# Mutations in a minibinder against peptide deformylase

The binder covers a surface of peptide deformylase from Candidatus Parcubacteria bacterium where arginine-rich strands adjoin a stretch of loop and helix bearing aromatic side chains. Structures and changes in binding all come from computation, with no experimental measurement.

Target sequence: MKSLPLIPRDDPTLHQLSREVPDPRAPEIHQLIRDMQLTMRVKEGVGLAAPQVGQPLNIFVIDREFVDADRKRQSRWARWFPKQVPAVYINPELVRRSGDVVLLEEGCLSVPGVFGLVPRWEKVTLKAQDQNGRRFRVRASGLLAHVLQHEMDHLAGQLFTEKVKKYTTRK

Starting binder, 82 residues: MLSLEEVRRLRDALERAVDENDPEAKRILKEILEKYGREGFLEKYYEFLLAVIRSDGNGDDFGEPADEMEDALNEYEERLRQ

Folding the sequences together gives this model.
Amino acid sequence: MKSLPLIPRDDPTLHQLSREVPDPRAPEIHQLIRDMQLTMRVKEGVGLAAPQVGQPLNIFVIDREFVDADRKRQSRWARWFPKQVPAVYINPELVRRSGDVVLLEEGCLSVPGVFGLVPRWEKVTLKAQDQNGRRFRVRASGLLAHVLQHEMDHLAGQLFTEKVKKYTTRK
Amino acid sequence: MLSLEEVRRLRDALERAVDENDPEAKRILKEILEKYGREGFLEKYYEFLLAVIRSDGNGDDFGEPADEMEDALNEYEERLRQ
């Protein structure tokens, strides 16, 4: 397991469609996922898509502990439903978008020091596979919905800067 | 005890009520709650289902708890088939 270098923002891999993973259980896929998880942790990202480390594959990972903490803080149902969201998303597909479109502040490990307000759907439903090839569905809102849409953009070859309405200042 | 048919009906109604705010799905959820009350499988989910039934489609986010309940229904169905 090792941290992978992030590719430059102008690398063609970040600007093309990623490919489907035929076998989520393949050893090389599991190794890539472990390396991506370490990379995300070392770089302190909330999410990381495989294109960001030079792999044009339909895979992203999220910091589920950070996302779950936010969900549990905001949801009155959290104490009744302690299930953690999946950390690994293989061959994901957004199947439903609902609620209002809201402006949310985003940054990205591939565009360091740049932040801006991006229009995102308030709610999304995503289908994906886990590392065992099992299919699952996530109905997301709040931070989770925000992160899922951001990572799906990476798999479509898009950076958040292509959607920013207003850049914001951070120090 | 929920029968296999009732588990499937509940799962379908839950999905439509949460995703589409479907009034007919909410009537089905209400019917099941009236028949079985706060007992067995429904004990854990009773308050959540009441909130779904009473919702006007605004406010609460039901998606994540619905995902958990749907998984639980799948497990319950599997046990009934044994």

Each mutant is built from and compared with the baseline, the best design up to that point.

## Lys44Arg and Glu64Met

Lys44Arg and Glu64Met, when placed in the starting binder, strongly shift predicted binding in a favorable direction. Arg44, in helix 3, keeps lysine's contact with target Phe81. In helix 4, Met64 gives up glutamate's salt bridge to target Arg71 but lies against that residue and target Lys83, Val85 and Val138, while its backbone hydrogen-bonds to that of target Arg139. A flexible, nonpolar chain may suit this partly hydrophobic patch, although neither mutation is tested alone. Both enter the baseline.

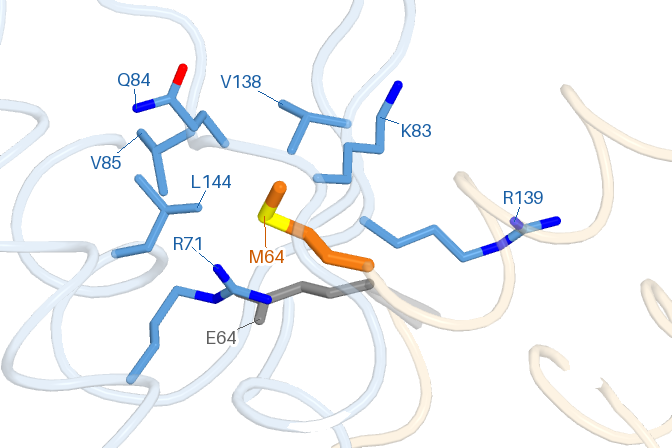
Glu64Met near target Arg71, Lys83, Val85 and Val138, with the old side chain gray, the new one orange and target residues blue. Each close-up shows one of several predicted models, with close polar atoms joined by dashes; some don't hold up in repeat predictions, and the text doesn't count them.

## Asp19Gln, Gly63Trp and Met64Trp

Introducing Asp19Gln, Gly63Trp and Met64Trp greatly lowers predicted affinity, and no reliable bound arrangement emerges. Asp19, in helix 1, forms baseline salt bridges with target Arg96 and Arg139, which glutamine cannot replace. Adjacent tryptophans may also crowd helix 4. The baseline stands.

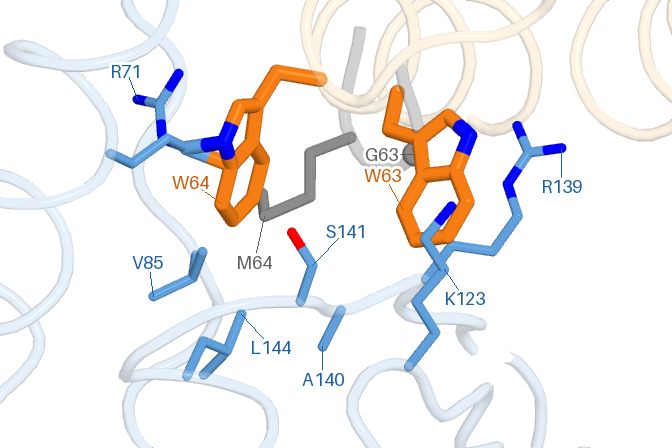
Met64Trp and Gly63Trp near target Arg71, Val85 and Arg139.

## Glu68Gln

The binder is modified through Glu68Gln, and its predicted affinity rises. Like glutamate, this helix 4 glutamine rests against target Phe81 and Lys83 and hydrogen-bonds to the Lys83 backbone. The unchanged contacts do not explain the gain, though a neutral amide may be easier to bury beside an aromatic ring. Gln68 is carried forward.

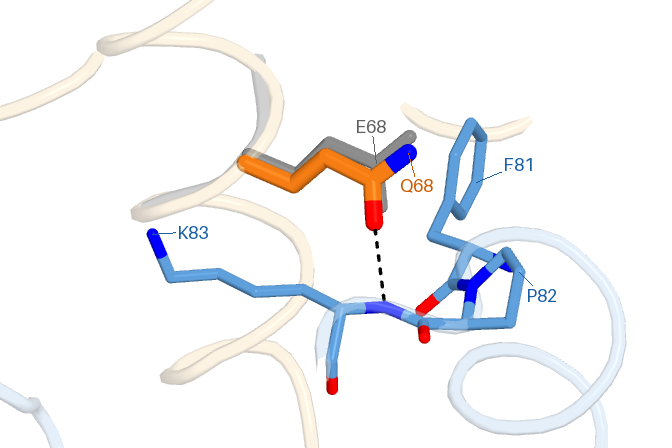
Glu68Gln beside target Phe81, Pro82 and Lys83.

## Asp60Gln and Gly63Gln

Placed in the baseline, Asp60Gln and Gly63Gln shift modelled binding very unfavorably. Loop residue 60 loses its salt bridge to target Lys123 and finds no lasting partner. Gln63 leans on target Arg139, which glycine only grazes, but binder Asp61 loses its hydrogen bond to target Ser75. The weakened loop contacts may outweigh the added one, and neither mutation is kept.

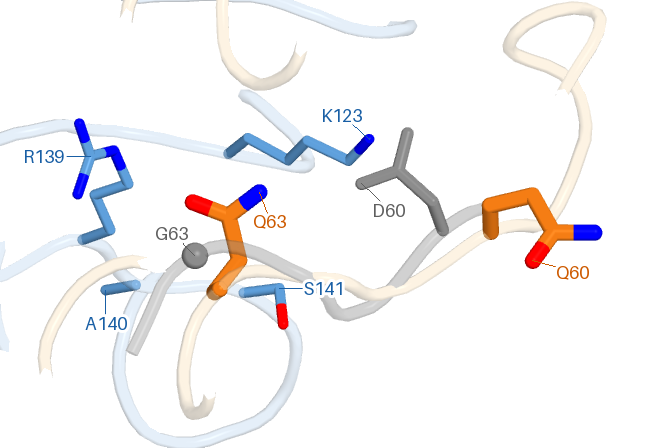
Gly63Gln and Asp60Gln near target Lys123, Arg139 and Ser141.

## Asp60Val and Asp61Ser

Introducing Asp60Val and Asp61Ser sharply lowers computed affinity. Val60 trades the salt bridge with target Lys123 for a backbone hydrogen bond to target Ser141. Ser61 lacks aspartate's hydrogen bond to target Ser75 and merely brushes target Trp77. Removing both loop charges probably weakens attraction to this basic surface, and the aspartates stay.

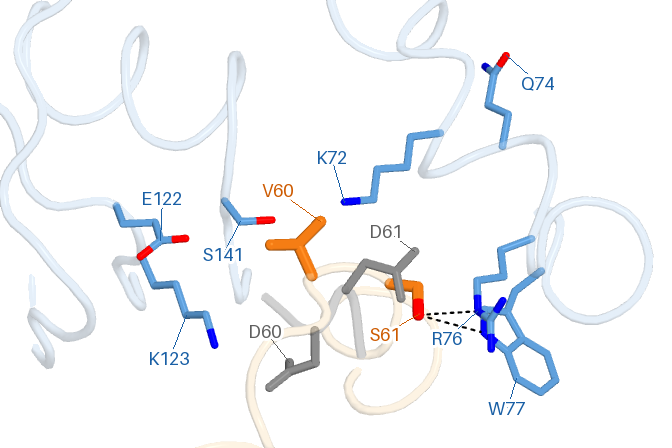
Asp61Ser and Asp60Val near target Trp77, Lys123 and Ser141.

## Glu15Trp and Gln68Met

With Glu15Trp and Gln68Met, the binder's predicted affinity falls steeply. In helix 1, Trp15 settles against target Arg139, which glutamate scarcely reaches. Met68 touches target Phe81, Pro82 and Lys83 but loses the hydrogen bond to the Lys83 backbone, and binder Asp19 loses its salt bridge to target Arg96. Nonpolar contact seems a poor exchange for these bonds. The pair is discarded.

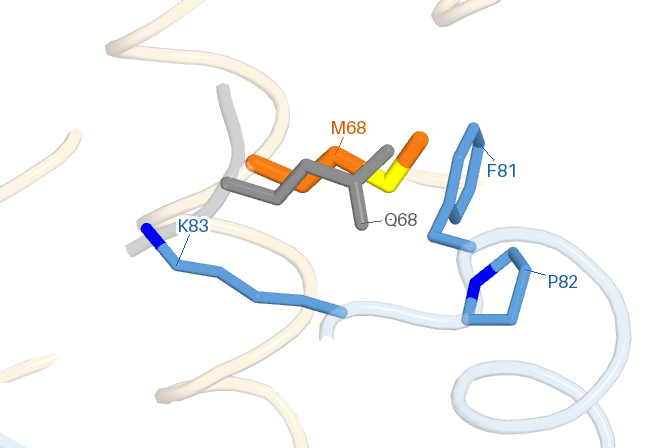
Gln68Met beside target Phe81, Pro82 and Lys83.

## Gly63Gln

Gly63Gln, placed alone in the baseline, shifts predicted binding strongly for the worse. The new side chain meets target Arg139 and Ala140, but binder Asp60 loses its salt bridge to target Lys123 and binder Asp61 its hydrogen bond to target Ser75. In this background, the added bulk apparently displaces the neighboring loop. The baseline is unchanged.

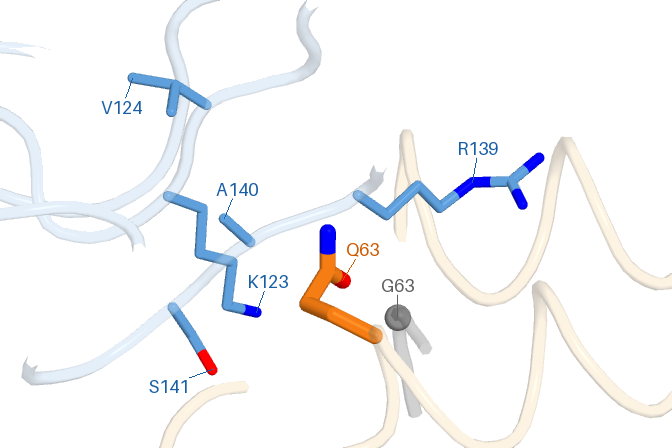
Gly63Gln near target Lys123, Arg139 and Ala140.

## Glu20Tyr, Asp60Gln and Gly63Gln

Introducing Glu20Tyr, Asp60Gln and Gly63Gln lowers predicted affinity. Tyr20, in helix 1, lies against target Arg96, where glutamate has no stable contact. Gln63 touches target Arg139 and Ala140 and hydrogen-bonds to target Ser141, while Gln60 contacts that serine and forfeits the salt bridge to target Lys123. The loss is milder than with the two glutamines alone, suggesting that tyrosine helps, but the mutant is not retained.

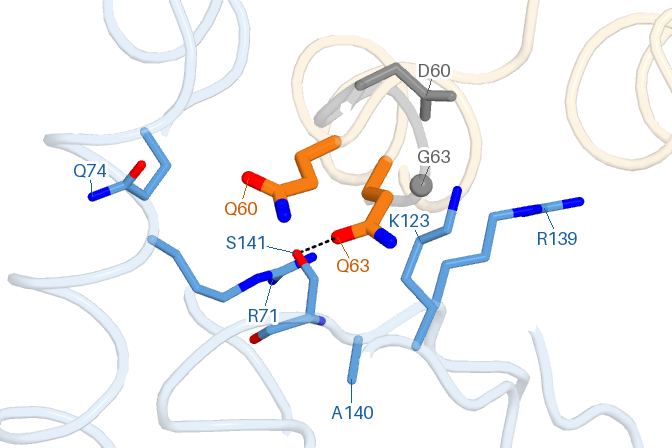
Gly63Gln and Asp60Gln near target Lys123, Arg139, Ala140 and Ser141.

## Glu20Tyr, Gly63Gln and Glu70Asp

The binder is altered through Glu20Tyr, Gly63Gln and Glu70Asp, and its computed affinity rises. Tyr20 again meets target Arg96, an aromatic ring being a natural partner for arginine. Gln63 again hydrogen-bonds to target Ser141, now with binder Asp60 still bridging to target Lys123. In helix 4, the shorter Asp70 keeps the salt bridge to target Arg139 but releases target Arg137, which pairs with binder Glu15. Since Gly63Gln alone is unfavorable, the gain appears to depend on its companions. All three enter the baseline.

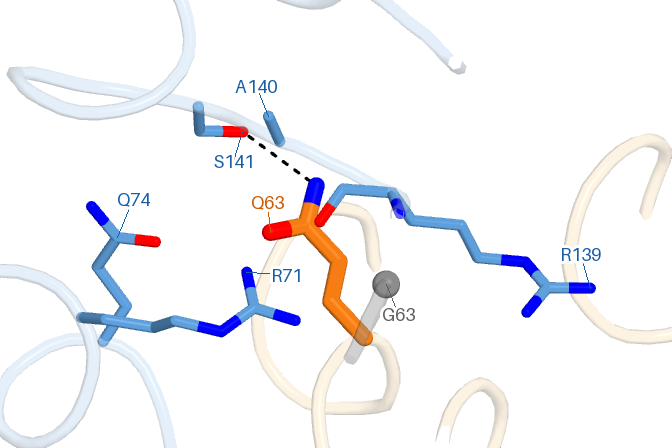
Gly63Gln beside target Arg139, Ala140 and Ser141.

## Asp60Glu and Gln63Arg

Asp60Glu and Gln63Arg, when placed in this baseline, shift predicted binding very unfavorably. Glu60 preserves the salt bridge to target Lys123, but both positions lose their hydrogen bonds to target Ser141. Arg63 reaches the backbone of target Val124 and Ala140, yet brings positive charge against target Lys123 and Arg139. Repulsion may contribute, and neither mutation is adopted.

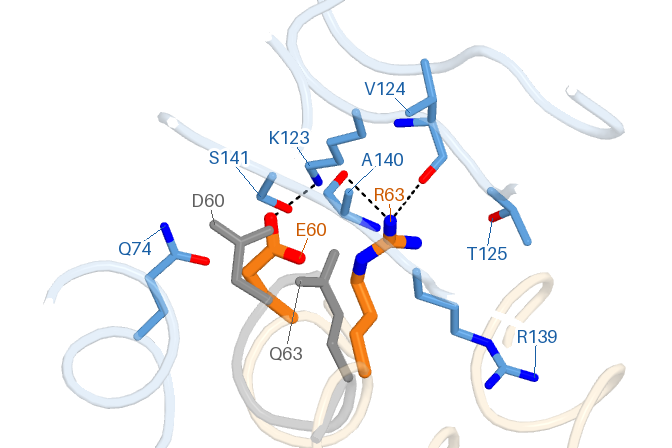
Gln63Arg and Asp60Glu near target Lys123, Val124, Arg139 and Ser141.

## Asp61Val

Introducing Asp61Val lowers modelled affinity. In the current baseline, Asp61 forms a salt bridge with target Arg76 and hydrogen-bonds to that residue's backbone and to target Trp77. Valine retains only the bond from its own backbone to target Ser75. This polar site evidently favors the carboxylate, which stays.

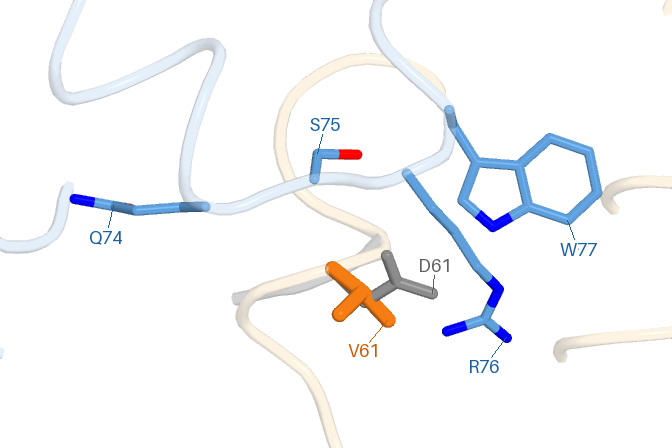
Asp61Val beside target Ser75, Arg76 and Trp77.

## Arg44Lys and Gln68Glu

Through Arg44Lys and Gln68Glu the binder regains its starting residues at these positions, and predicted affinity falls sharply. Both still touch target Phe81, but Lys44 lacks arginine's hydrogen bond to the backbone of target Trp80, and Glu68 lacks glutamine's bonds to the backbone of target Phe81 and Lys83. Glutamine can donate hydrogen bonds where charged glutamate cannot, which may explain part of the loss. Arg44 and Gln68 remain.

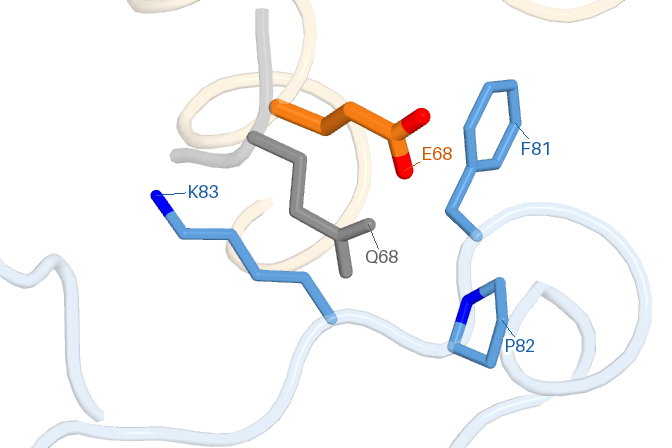
Gln68Glu beside target Phe81, Pro82 and Lys83.

## Glu15His, Gly59Glu and Asp61Glu

Placing Glu15His, Gly59Glu and Asp61Glu in the baseline shifts predicted binding strongly for the worse, leaving the binder's position uncertain. His15 removes the acid paired with target Arg137, and Glu61 lengthens the one paired with target Arg76. Gly59 has no consistent target contact but may give the loop flexibility. The cause is unresolved, and the baseline stands.

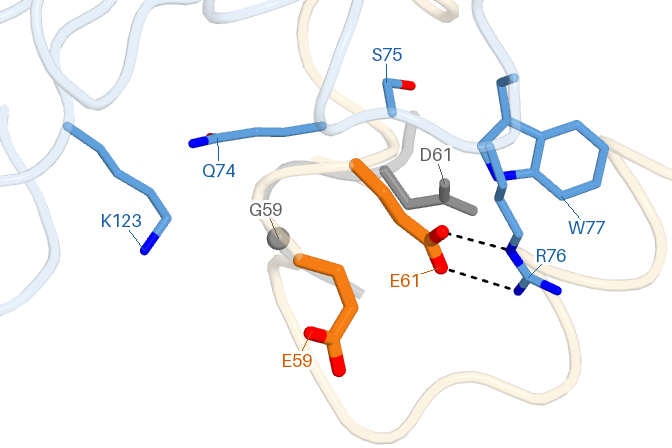
Asp61Glu and Gly59Glu near target Ser75, Arg76, Trp77 and Lys123.

## Arg44Trp and Tyr45Met

Introducing Arg44Trp and Tyr45Met greatly lowers computed affinity. Trp44 lies against target Trp80 and Phe81 but lacks arginine's hydrogen bond to the Trp80 backbone. Met45 loses tyrosine's contact with target Phe81, as does nearby binder Phe48. The helix 3 cluster around that ring appears to loosen, and the pair is dropped.

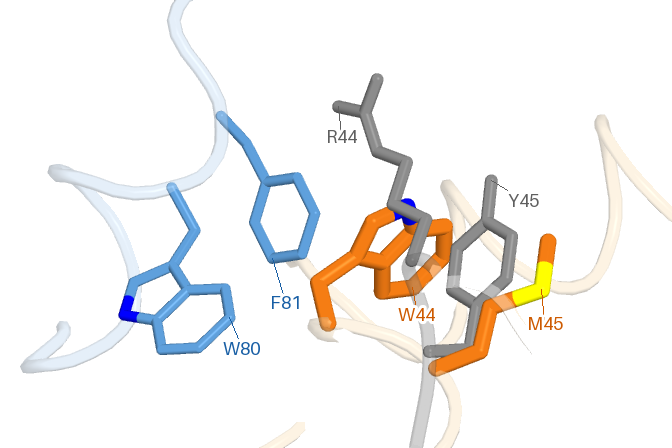
Arg44Trp and Tyr45Met beside target Trp80 and Phe81.

## Glu15Thr, Val18Ala and Pro65Arg

The binder is modified through Glu15Thr, Val18Ala and Pro65Arg, and its predicted affinity falls steeply, with no dependable model of the complex. Thr15 cannot preserve the salt bridge to target Arg137, while Val18 has only marginal contact with target Arg139 to lose. In helix 4, Pro65 nestles against target Trp77 and Phe81, where a long, charged chain may fit poorly. None is carried forward.

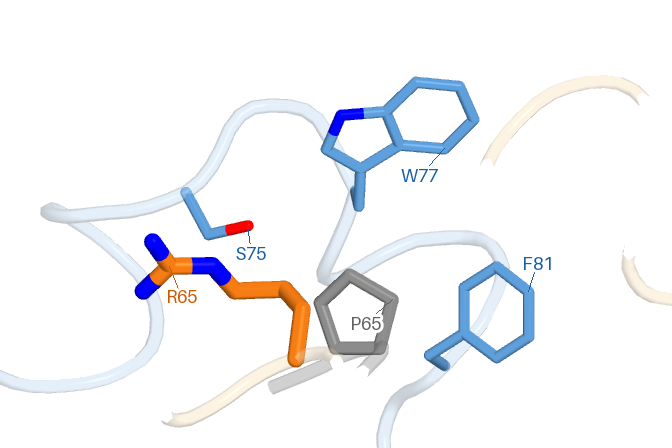
Pro65Arg, overlaid on the baseline pose, near target Ser75, Trp77 and Phe81.

## Asp60Asn

Asp60Asn, when placed in the baseline, shifts predicted binding very unfavorably. Asparagine still contacts target Ser141, hydrogen-bonding through its backbone, but loses the salt bridge to target Lys123. Binder Glu15 also moves from target Arg137 to target Arg96. Because the two side chains are similar in size, the result suggests that charge matters here. Asp60 is retained.

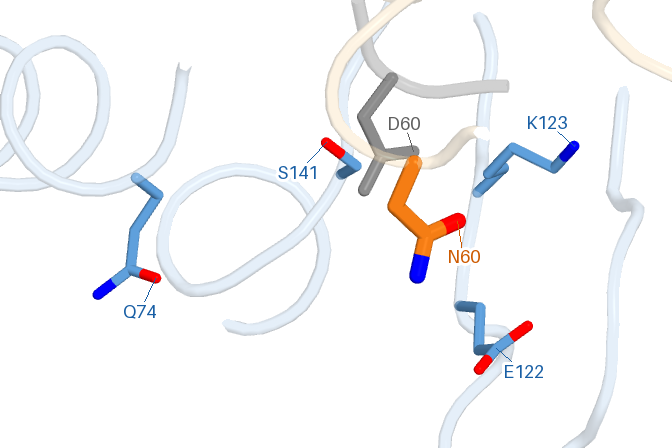
Asp60Asn near target Lys123 and Ser141.

## The best design

The best design carries Glu20Tyr, Lys44Arg, Gly63Gln, Glu64Met, Glu68Gln and Glu70Asp. Its predicted binding is far better than that of the starting binder, and its interface is modelled with confidence.

Final sequence: MLSLEEVRRLRDALERAVDYNDPEAKRILKEILEKYGREGFLERYYEFLLAVIRSDGNGDDFQMPADQMDDALNEYEERLRQ

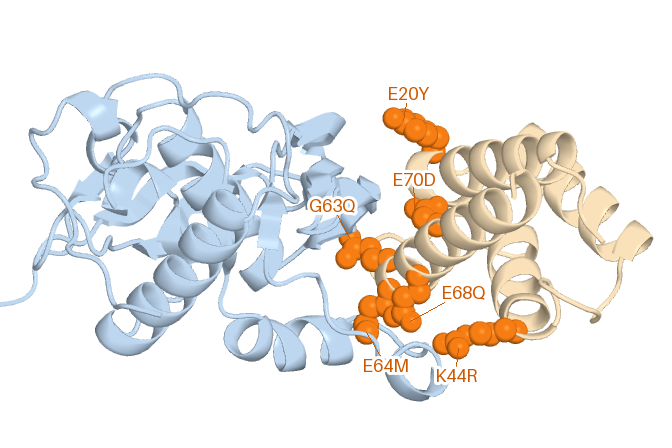
The whole final complex, with the target pale blue, the binder pale orange and side chains that differ from the start as orange spheres.

## What the predictions favor

The predictions favor acidic binder residues facing the target's positive charges. Single mutations support Asp60 against target Lys123 and Asp61 against target Arg76. Binder Glu15, Asp19, Asp67 and Asp70 together engage target Arg137 and Arg139, and binder Asp71 pairs with target Lys83.

Target Trp77 and Phe81 are met by aromatic or compact nonpolar side chains at binder Tyr45, Phe48, Ala51 and Pro65, with flexible Met64 nearby. The adjoining target backbone appears to favor hydrogen-bond donors, namely binder Arg44 and Gln68. Binder Gln63 reaches target Ser141 but is favored only alongside Tyr20, which contacts target Arg96, and Asp70.

The clearest change to avoid is neutralizing either loop aspartate. Tryptophan at binder positions 15, 44, 63 or 64 and arginine at 63 or 65 also appear only in unfavorable mutants, though always with other mutations. Added surface contact is generally not predicted to repay the loss of existing salt bridges and hydrogen bonds in the binder's loop.